Target, probable chorismate pyruvate-lyase from Gammaproteobacteria: MPSNALWLRADQLSSVSPAVLDWLFDEGSLTRRLTALADGAFRVEPLLEGWQTLRDDECQGLDVPTGSSGWVREVYLHGHDRPWVFARSVAARSALEGSGFDLALLGTRSLGELLFSDSAFERGPIEVCRYPAAGLPAEVRAEGLWGRRSRFSRGALGVLVAEVYLPRLWDQAGIADV

Starting minibinder: SSNMSRDEIIDRVVALGELIRYIDENGGGDKDSPEYRALKSSIYEEIDELLERLPPQDLITIFQKLYV

Predicted starting complex, target first:
Amino acid sequence: MPSNALWLRADQLSSVSPAVLDWLFDEGSLTRRLTALADGAFRVEPLLEGWQTLRDDECQGLDVPTGSSGWVREVYLHGHDRPWVFARSVAARSALEGSGFDLALLGTRSLGELLFSDSAFERGPIEVCRYPAAGLPAEVRAEGLWGRRSRFSRGALGVLVAEVYLPRLWDQAGIADV
Amino acid sequence: SSNMSRDEIIDRVVALGELIRYIDENGGGDKDSPEYRALKSSIYEEIDELLERLPPQDLITIFQKLYV
């Protein structure tokens, strides 16, 4: 069976320190925050891109049928040349390869304006879990790591973004008992 | 422009998207001026031309670079 992450909202959590909650539910740019923590020594390492059968929880998060195909991009976000975050972004093939964006419903605005204006994507609620170890690359596989996700939406297009906070990040931030 | 690789196109789109955000963040009360609107319109037109050269799944890479 694929991993069955138990995604929870903030009001469903207990016994999580304020320091950890601040990281998990920060709606700001994670890239900007990591860059600051790394004193500018931040970079992205692409791991994988490709079409996959999406995981069951990803289909649920994107509101598409179980077994749906989607595009997957996995990266490490590095601080000081060490992996601090594993990130997985997914979108359904049906959303990417259909008409994509229904411009008639949104008017005749440019695709660039639709993607990059401040109102382009709506962020859904942040959900968190102890991320399934089987969903991690072998190099960073461990039980009990915090993951978060949210769905970013524009019309029929949804991008589900998951970020898993690796032990080196917490060490760098000086946060114990995560 | 006809010799840009996929990665060069993606990087250019990301840079143009960052420029839009910079204009919006640093335009102060004048961000809706005719000058800023014309500049942003020109930027959006270039983004649209570049996006036509990419398969739709490359939107995920661009999204990750700009939103994550």

All structures here are computed, and every verdict on binding comes from a prediction rather than a measurement.

## Variant 1: R21→W

R21→W, in the binder's first helix, is predicted to be neutral. The arginine has no lasting contact with the target, whereas the tryptophan lies against target F116 and hydrogen-bonds to its backbone. Binder I62 loses its own contact with F116, which may offset the gain. The starting design remains the parent.

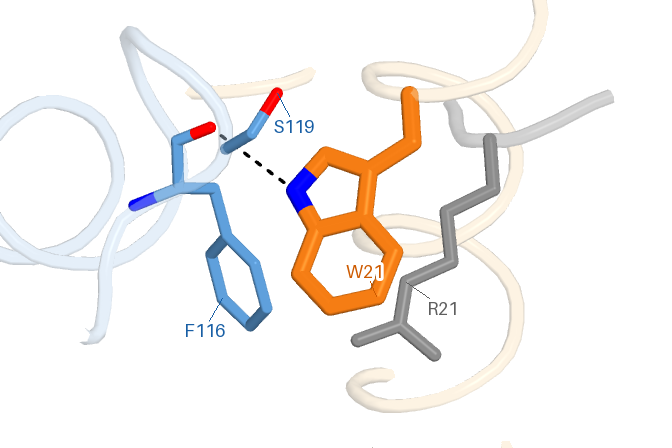
R21→W near target F116 and S119, with the old side chain gray, the new one orange and target residues blue. Dashes in these pictures mark polar contacts in a single prediction; the text counts only contacts that most of the models share.

## Variant 2: R37→E

The charge reversal R37→E, in helix 2, is also predicted to be neutral. Neither side chain engages the target, which probably explains the indifference. Binder Q64 picks up a contact with target V75, but the swap is not kept.

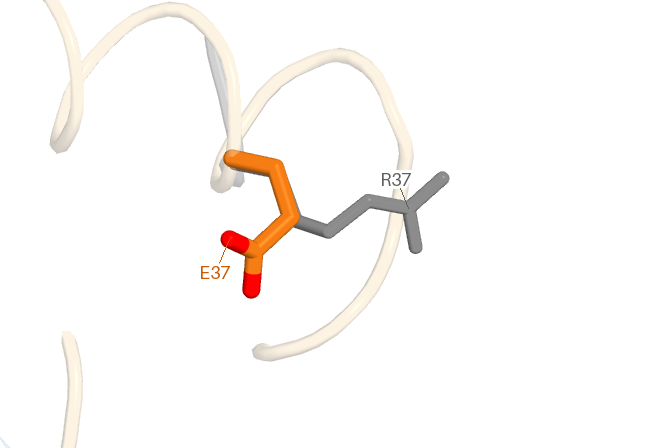
R37→E, with no target residue near enough to draw.

## Variant 3: T61→D/F63→T

Together, T61→D/F63→T in helix 3 are predicted to be deleterious. Position 61 trades a hydrogen bond to target E49 for a salt bridge with target R73. F63 covers a hydrophobic patch formed by target F121, F152, V159 and V161, of which the small, polar threonine reaches only V159. Poorer coverage is a plausible cost, as is an acid near E49, but the two cannot be separated. The parent stands.

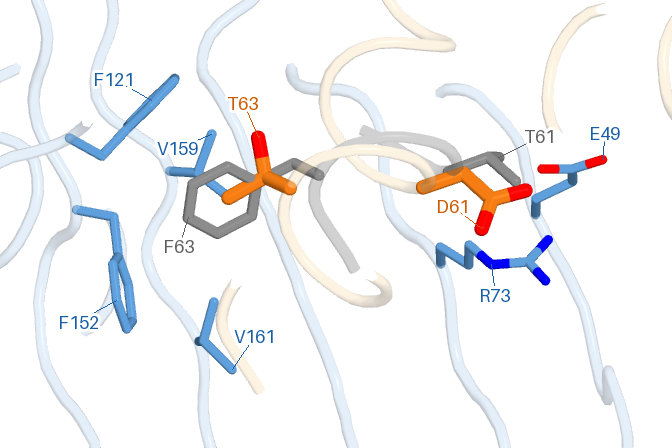
T61→D/F63→T among target E49, R73, F121, F152, V159 and V161.

## Variant 4: R21→W/F63→I

R21→W/F63→I is predicted to be beneficial and becomes the parent. W21 again contacts target F116 and bonds to its backbone, now touching A120 too. I63 retains target F121 and V159 while giving up F152 and V161. Nearby, binder Y67 gains a contact with target A120 and a hydrogen bond to the F121 backbone.

Since R21→W alone is neutral, F63→I seems to matter, either by itself or in concert with the tryptophan. A smaller side chain that is still hydrophobic may let its neighbors settle more closely.

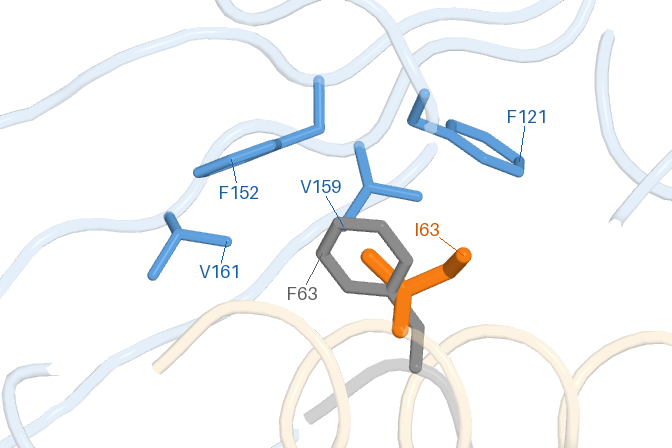
F63→I against target F121, F152, V159 and V161.

## Variant 5: Y44→F/Q64→K

The prediction for Y44→F/Q64→K is strongly deleterious. Without its hydroxyl, position 44 in helix 2 still meets target G112 and E113 but no longer S117. Q64, in helix 3, hydrogen-bonds to target R73 and S89 and touches V75, while lysine holds on to S89 alone. Lysine cannot accept a hydrogen bond from arginine and brings a repelling charge, so it is the likelier culprit, though neither swap is tested alone. Both are dropped.

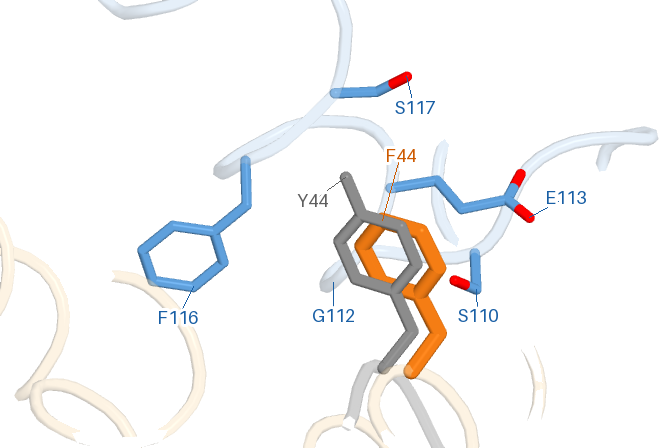
Y44→F beside target S110, G112, E113, F116 and S117.

## Variant 6: I60→V

Trimming helix 3 with I60→V is predicted to be beneficial. Valine keeps the contacts with target W71, S89 and L96 and lets go of A91 and V159. An unfavorable approach between binder D58 and target E49 also disappears. The site may be slightly tight for isoleucine, with valine letting the helix sit more comfortably. This variant is the new parent.

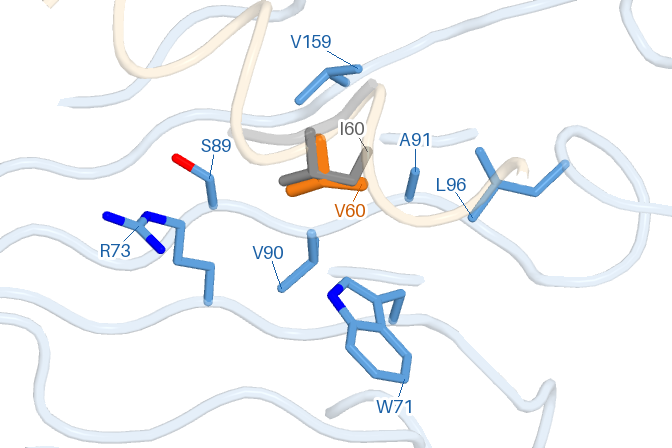
I60→V among target W71, R73, S89, A91, L96 and V159.

## Variant 7: D48→V

D48→V, in helix 2, is predicted to be deleterious. The aspartate hydrogen-bonds to target S110 and to the backbone of G112, at the start of a target helix, where exposed backbone NH groups suit a carboxylate. Valine can accept no such bonds and only grazes S110, L111 and G112. Losing this polar anchor is the likely cost, and D48 stays.

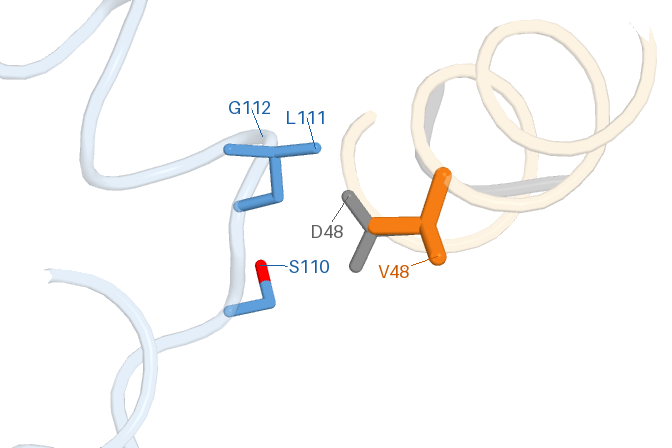
D48→V next to target S110, L111 and G112.

## Variant 8: P56→K/I63→E

P56→K/I63→E, both in helix 3, is predicted to be strongly deleterious. The binder docks differently. Proline rests against target L96, whereas lysine merely brushes target E27 and G28. E63 abandons target F121 and V159 for hydrogen bonds along S29, L30 and T31, and binder I20, I47 and D48 lose contacts as well. A charge probably cannot stay in the hydrophobic patch, although P56→K may share the blame. The parent is unchanged.

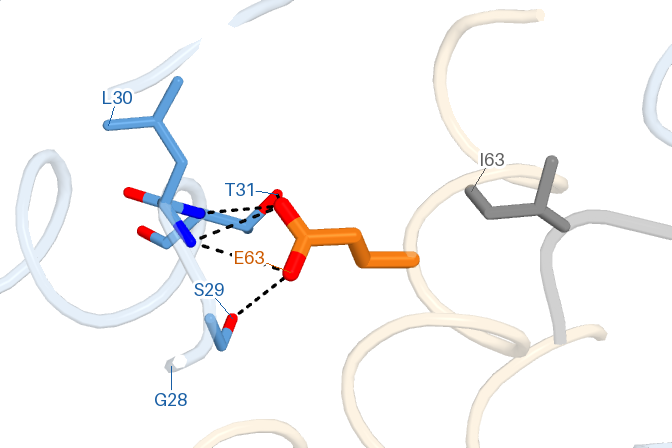
I63→E near target G28, S29, L30 and T31, with the old binder laid onto the new pose.

## Variant 9: L51→E/Q57→N

The pair L51→E/Q57→N is predicted to be deleterious and is not carried forward. Position 51, in helix 2, still touches target L111, and position 57, in helix 3, still meets target W51 and W71. However, binder I47 and D48 both lose their hold on target G112. A carboxylate is a poor partner for leucine and may unsettle helix 2, but the shorter amide at 57 could also contribute.

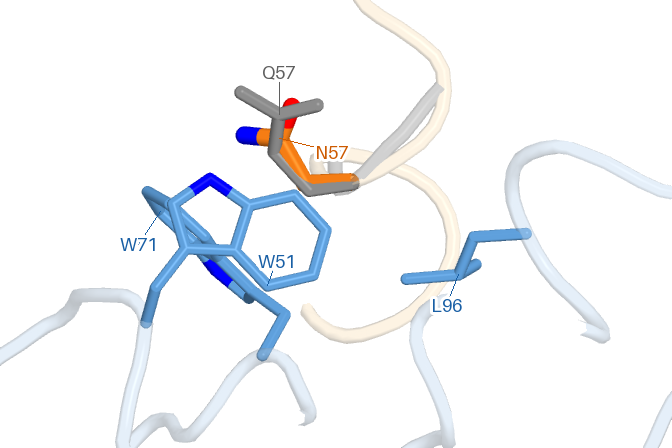
Q57→N beside target W51, W71 and L96.

## Variant 10: R6→Y/D48→M

For R6→Y/D48→M, the predicted effect is deleterious. R6, in helix 1, forms a salt bridge with target E49, and tyrosine puts no contact in its place. Methionine lies against target S110 and L111 but lacks the aspartate's hydrogen bonds. The result agrees with D48→V, though the lost salt bridge prevents assigning it to position 48 alone. Neither swap is kept.

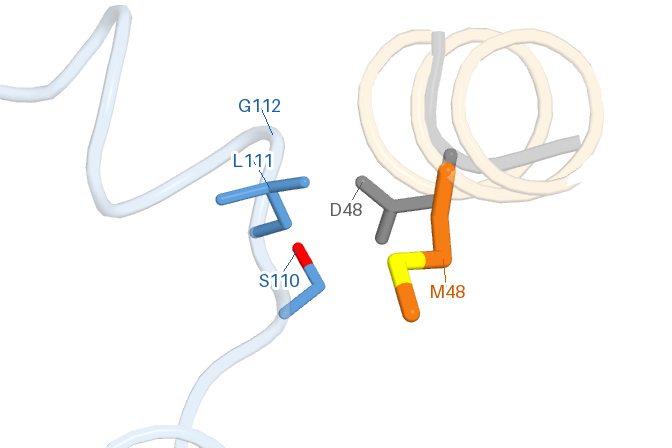
D48→M next to target S110, L111 and G112.

## Variant 11: I20→V

Shortening a helix 1 side chain with I20→V is predicted to be neutral. Isoleucine rests against target F116, which valine hardly reaches. Binder V13, W21, I47 and L66 also surround that ring, perhaps making this contact dispensable. The parent keeps I20.

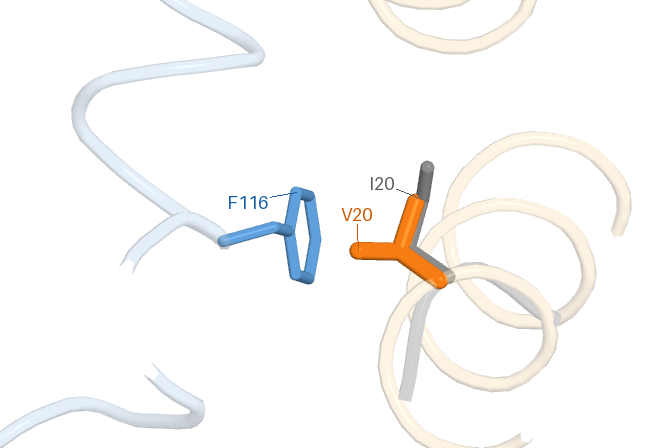
I20→V near target F116.

## Variant 12: L59→I

L59→I, in helix 3, is predicted to be neutral. Both isomers contact target F101 and L115, so this hydrophobic spot seems tolerant of where the side chain branches. L59 is retained.

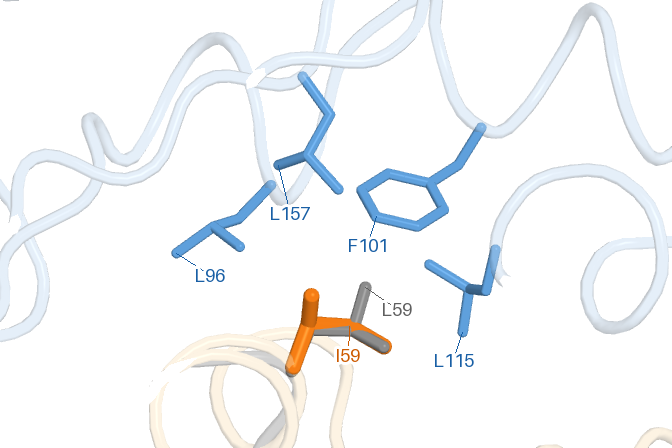
L59→I among target L96, F101, L115 and L157.

## Variant 13: Q57→L

Q57→L is predicted to be deleterious. Leucine meets the same target tryptophans as glutamine, W51 and W71, and the only contact lost is between binder I47 and target G112. The contacts offer no clear explanation, but adding hydrophobicity beside these rings brings no predicted reward. Q57 stays.

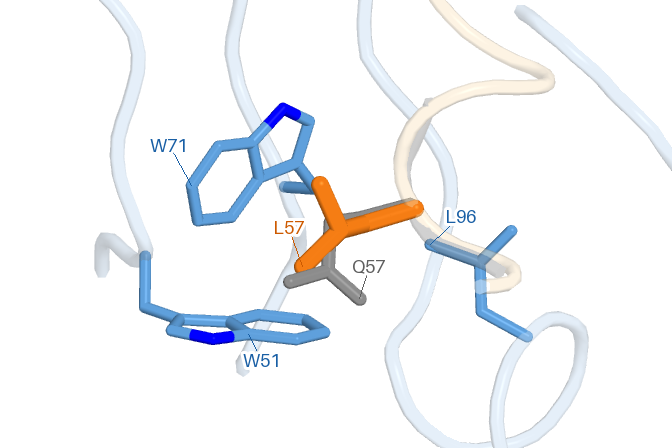
Q57→L beside target W51, W71 and L96.

## Variant 14: Y67→G

At the end of helix 3, Y67→G is predicted to be deleterious. Tyrosine spans target A120, F121 and F152 and hydrogen-bonds to the F121 backbone, while glycine leaves only a faint touch on F152. Binder W21 now reaches target F121, and binder L59 and I63 reach L157, apparently without making up for the ring. Glycine may also loosen the helix. The swap is discarded.

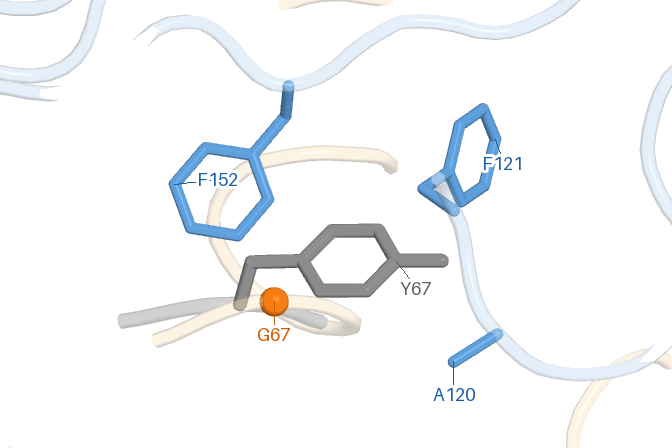
Y67→G against target A120, F121 and F152.

## Variant 15: L39→F/V60→I

L39→F/V60→I is predicted to be deleterious, so the parent holds. Position 39, in helix 2, stays clear of the target with either residue. Restoring isoleucine at 60 regains target A91 and V159 but loses L96, and binder Q64 no longer nestles against target S89. This mirrors variant 6 and fits a preference for valine, although L39→F could act through the binder's own fold.

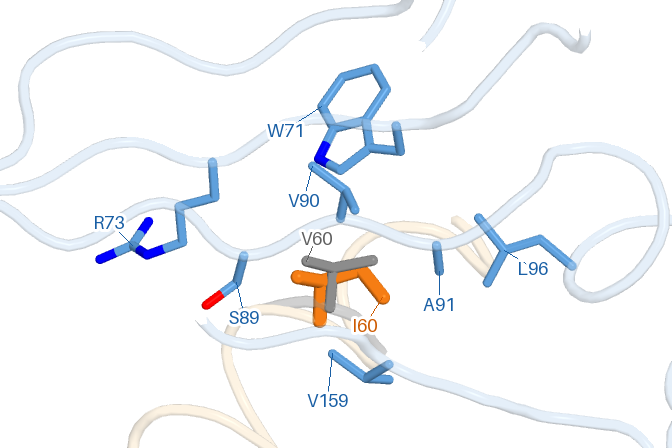
V60→I among target W71, R73, S89, A91, L96 and V159.

## The resulting design

The best design is variant 6, carrying R21→W/I60→V/F63→I. It is predicted to bind far better than the start, and its interface is modelled with confidence.

Final sequence: SSNMSRDEIIDRVVALGELIWYIDENGGGDKDSPEYRALKSSIYEEIDELLERLPPQDLVTIIQKLYV

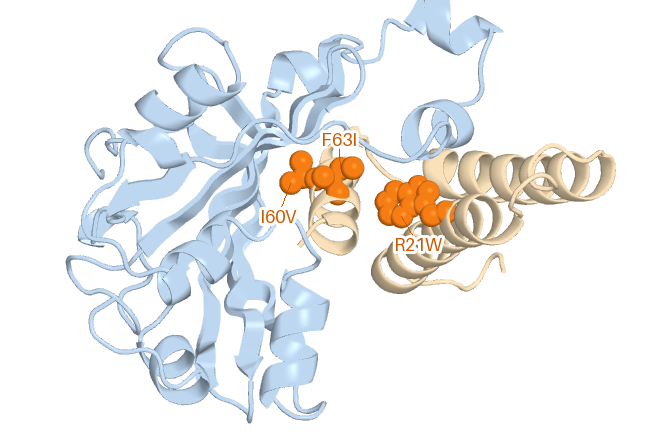
The final complex, with the target pale blue, the binder pale orange and the side chains changed by R21→W/I60→V/F63→I as orange spheres.

## What the target wants

The predictions favor a helix 3 whose hydrophobic side chains are of moderate size: valine at 60 against target W71, S89 and L96, isoleucine at 63 against target F121 and V159, and leucine or isoleucine at 59 against target F101 and L115. They also favor tyrosine at 67 over target A120, F121 and F152. Binder W21 joins the hydrophobic cluster around target F116, but is part of a predicted gain only alongside I63.

Among the polar positions, the clearest preferences are aspartate at 48, bonding to target S110 and the G112 backbone, and glutamine at 57 beside target W51 and W71. Paired swaps give weaker support for keeping Q64 by target R73 and S89, R6 and T61 by target E49, and Y44, L51 and P56 at their sites.

The predictions argue against a hydrophobic residue at 48, leucine at 57, extra bulk at 60 and glycine at 67. Less certainly, they disfavor a polar or charged residue at 63 and lysine at 64. Reaching more target residues is no guarantee of better predicted binding, as the smaller side chains at 60 and 63 each touch less of the target than those they replace.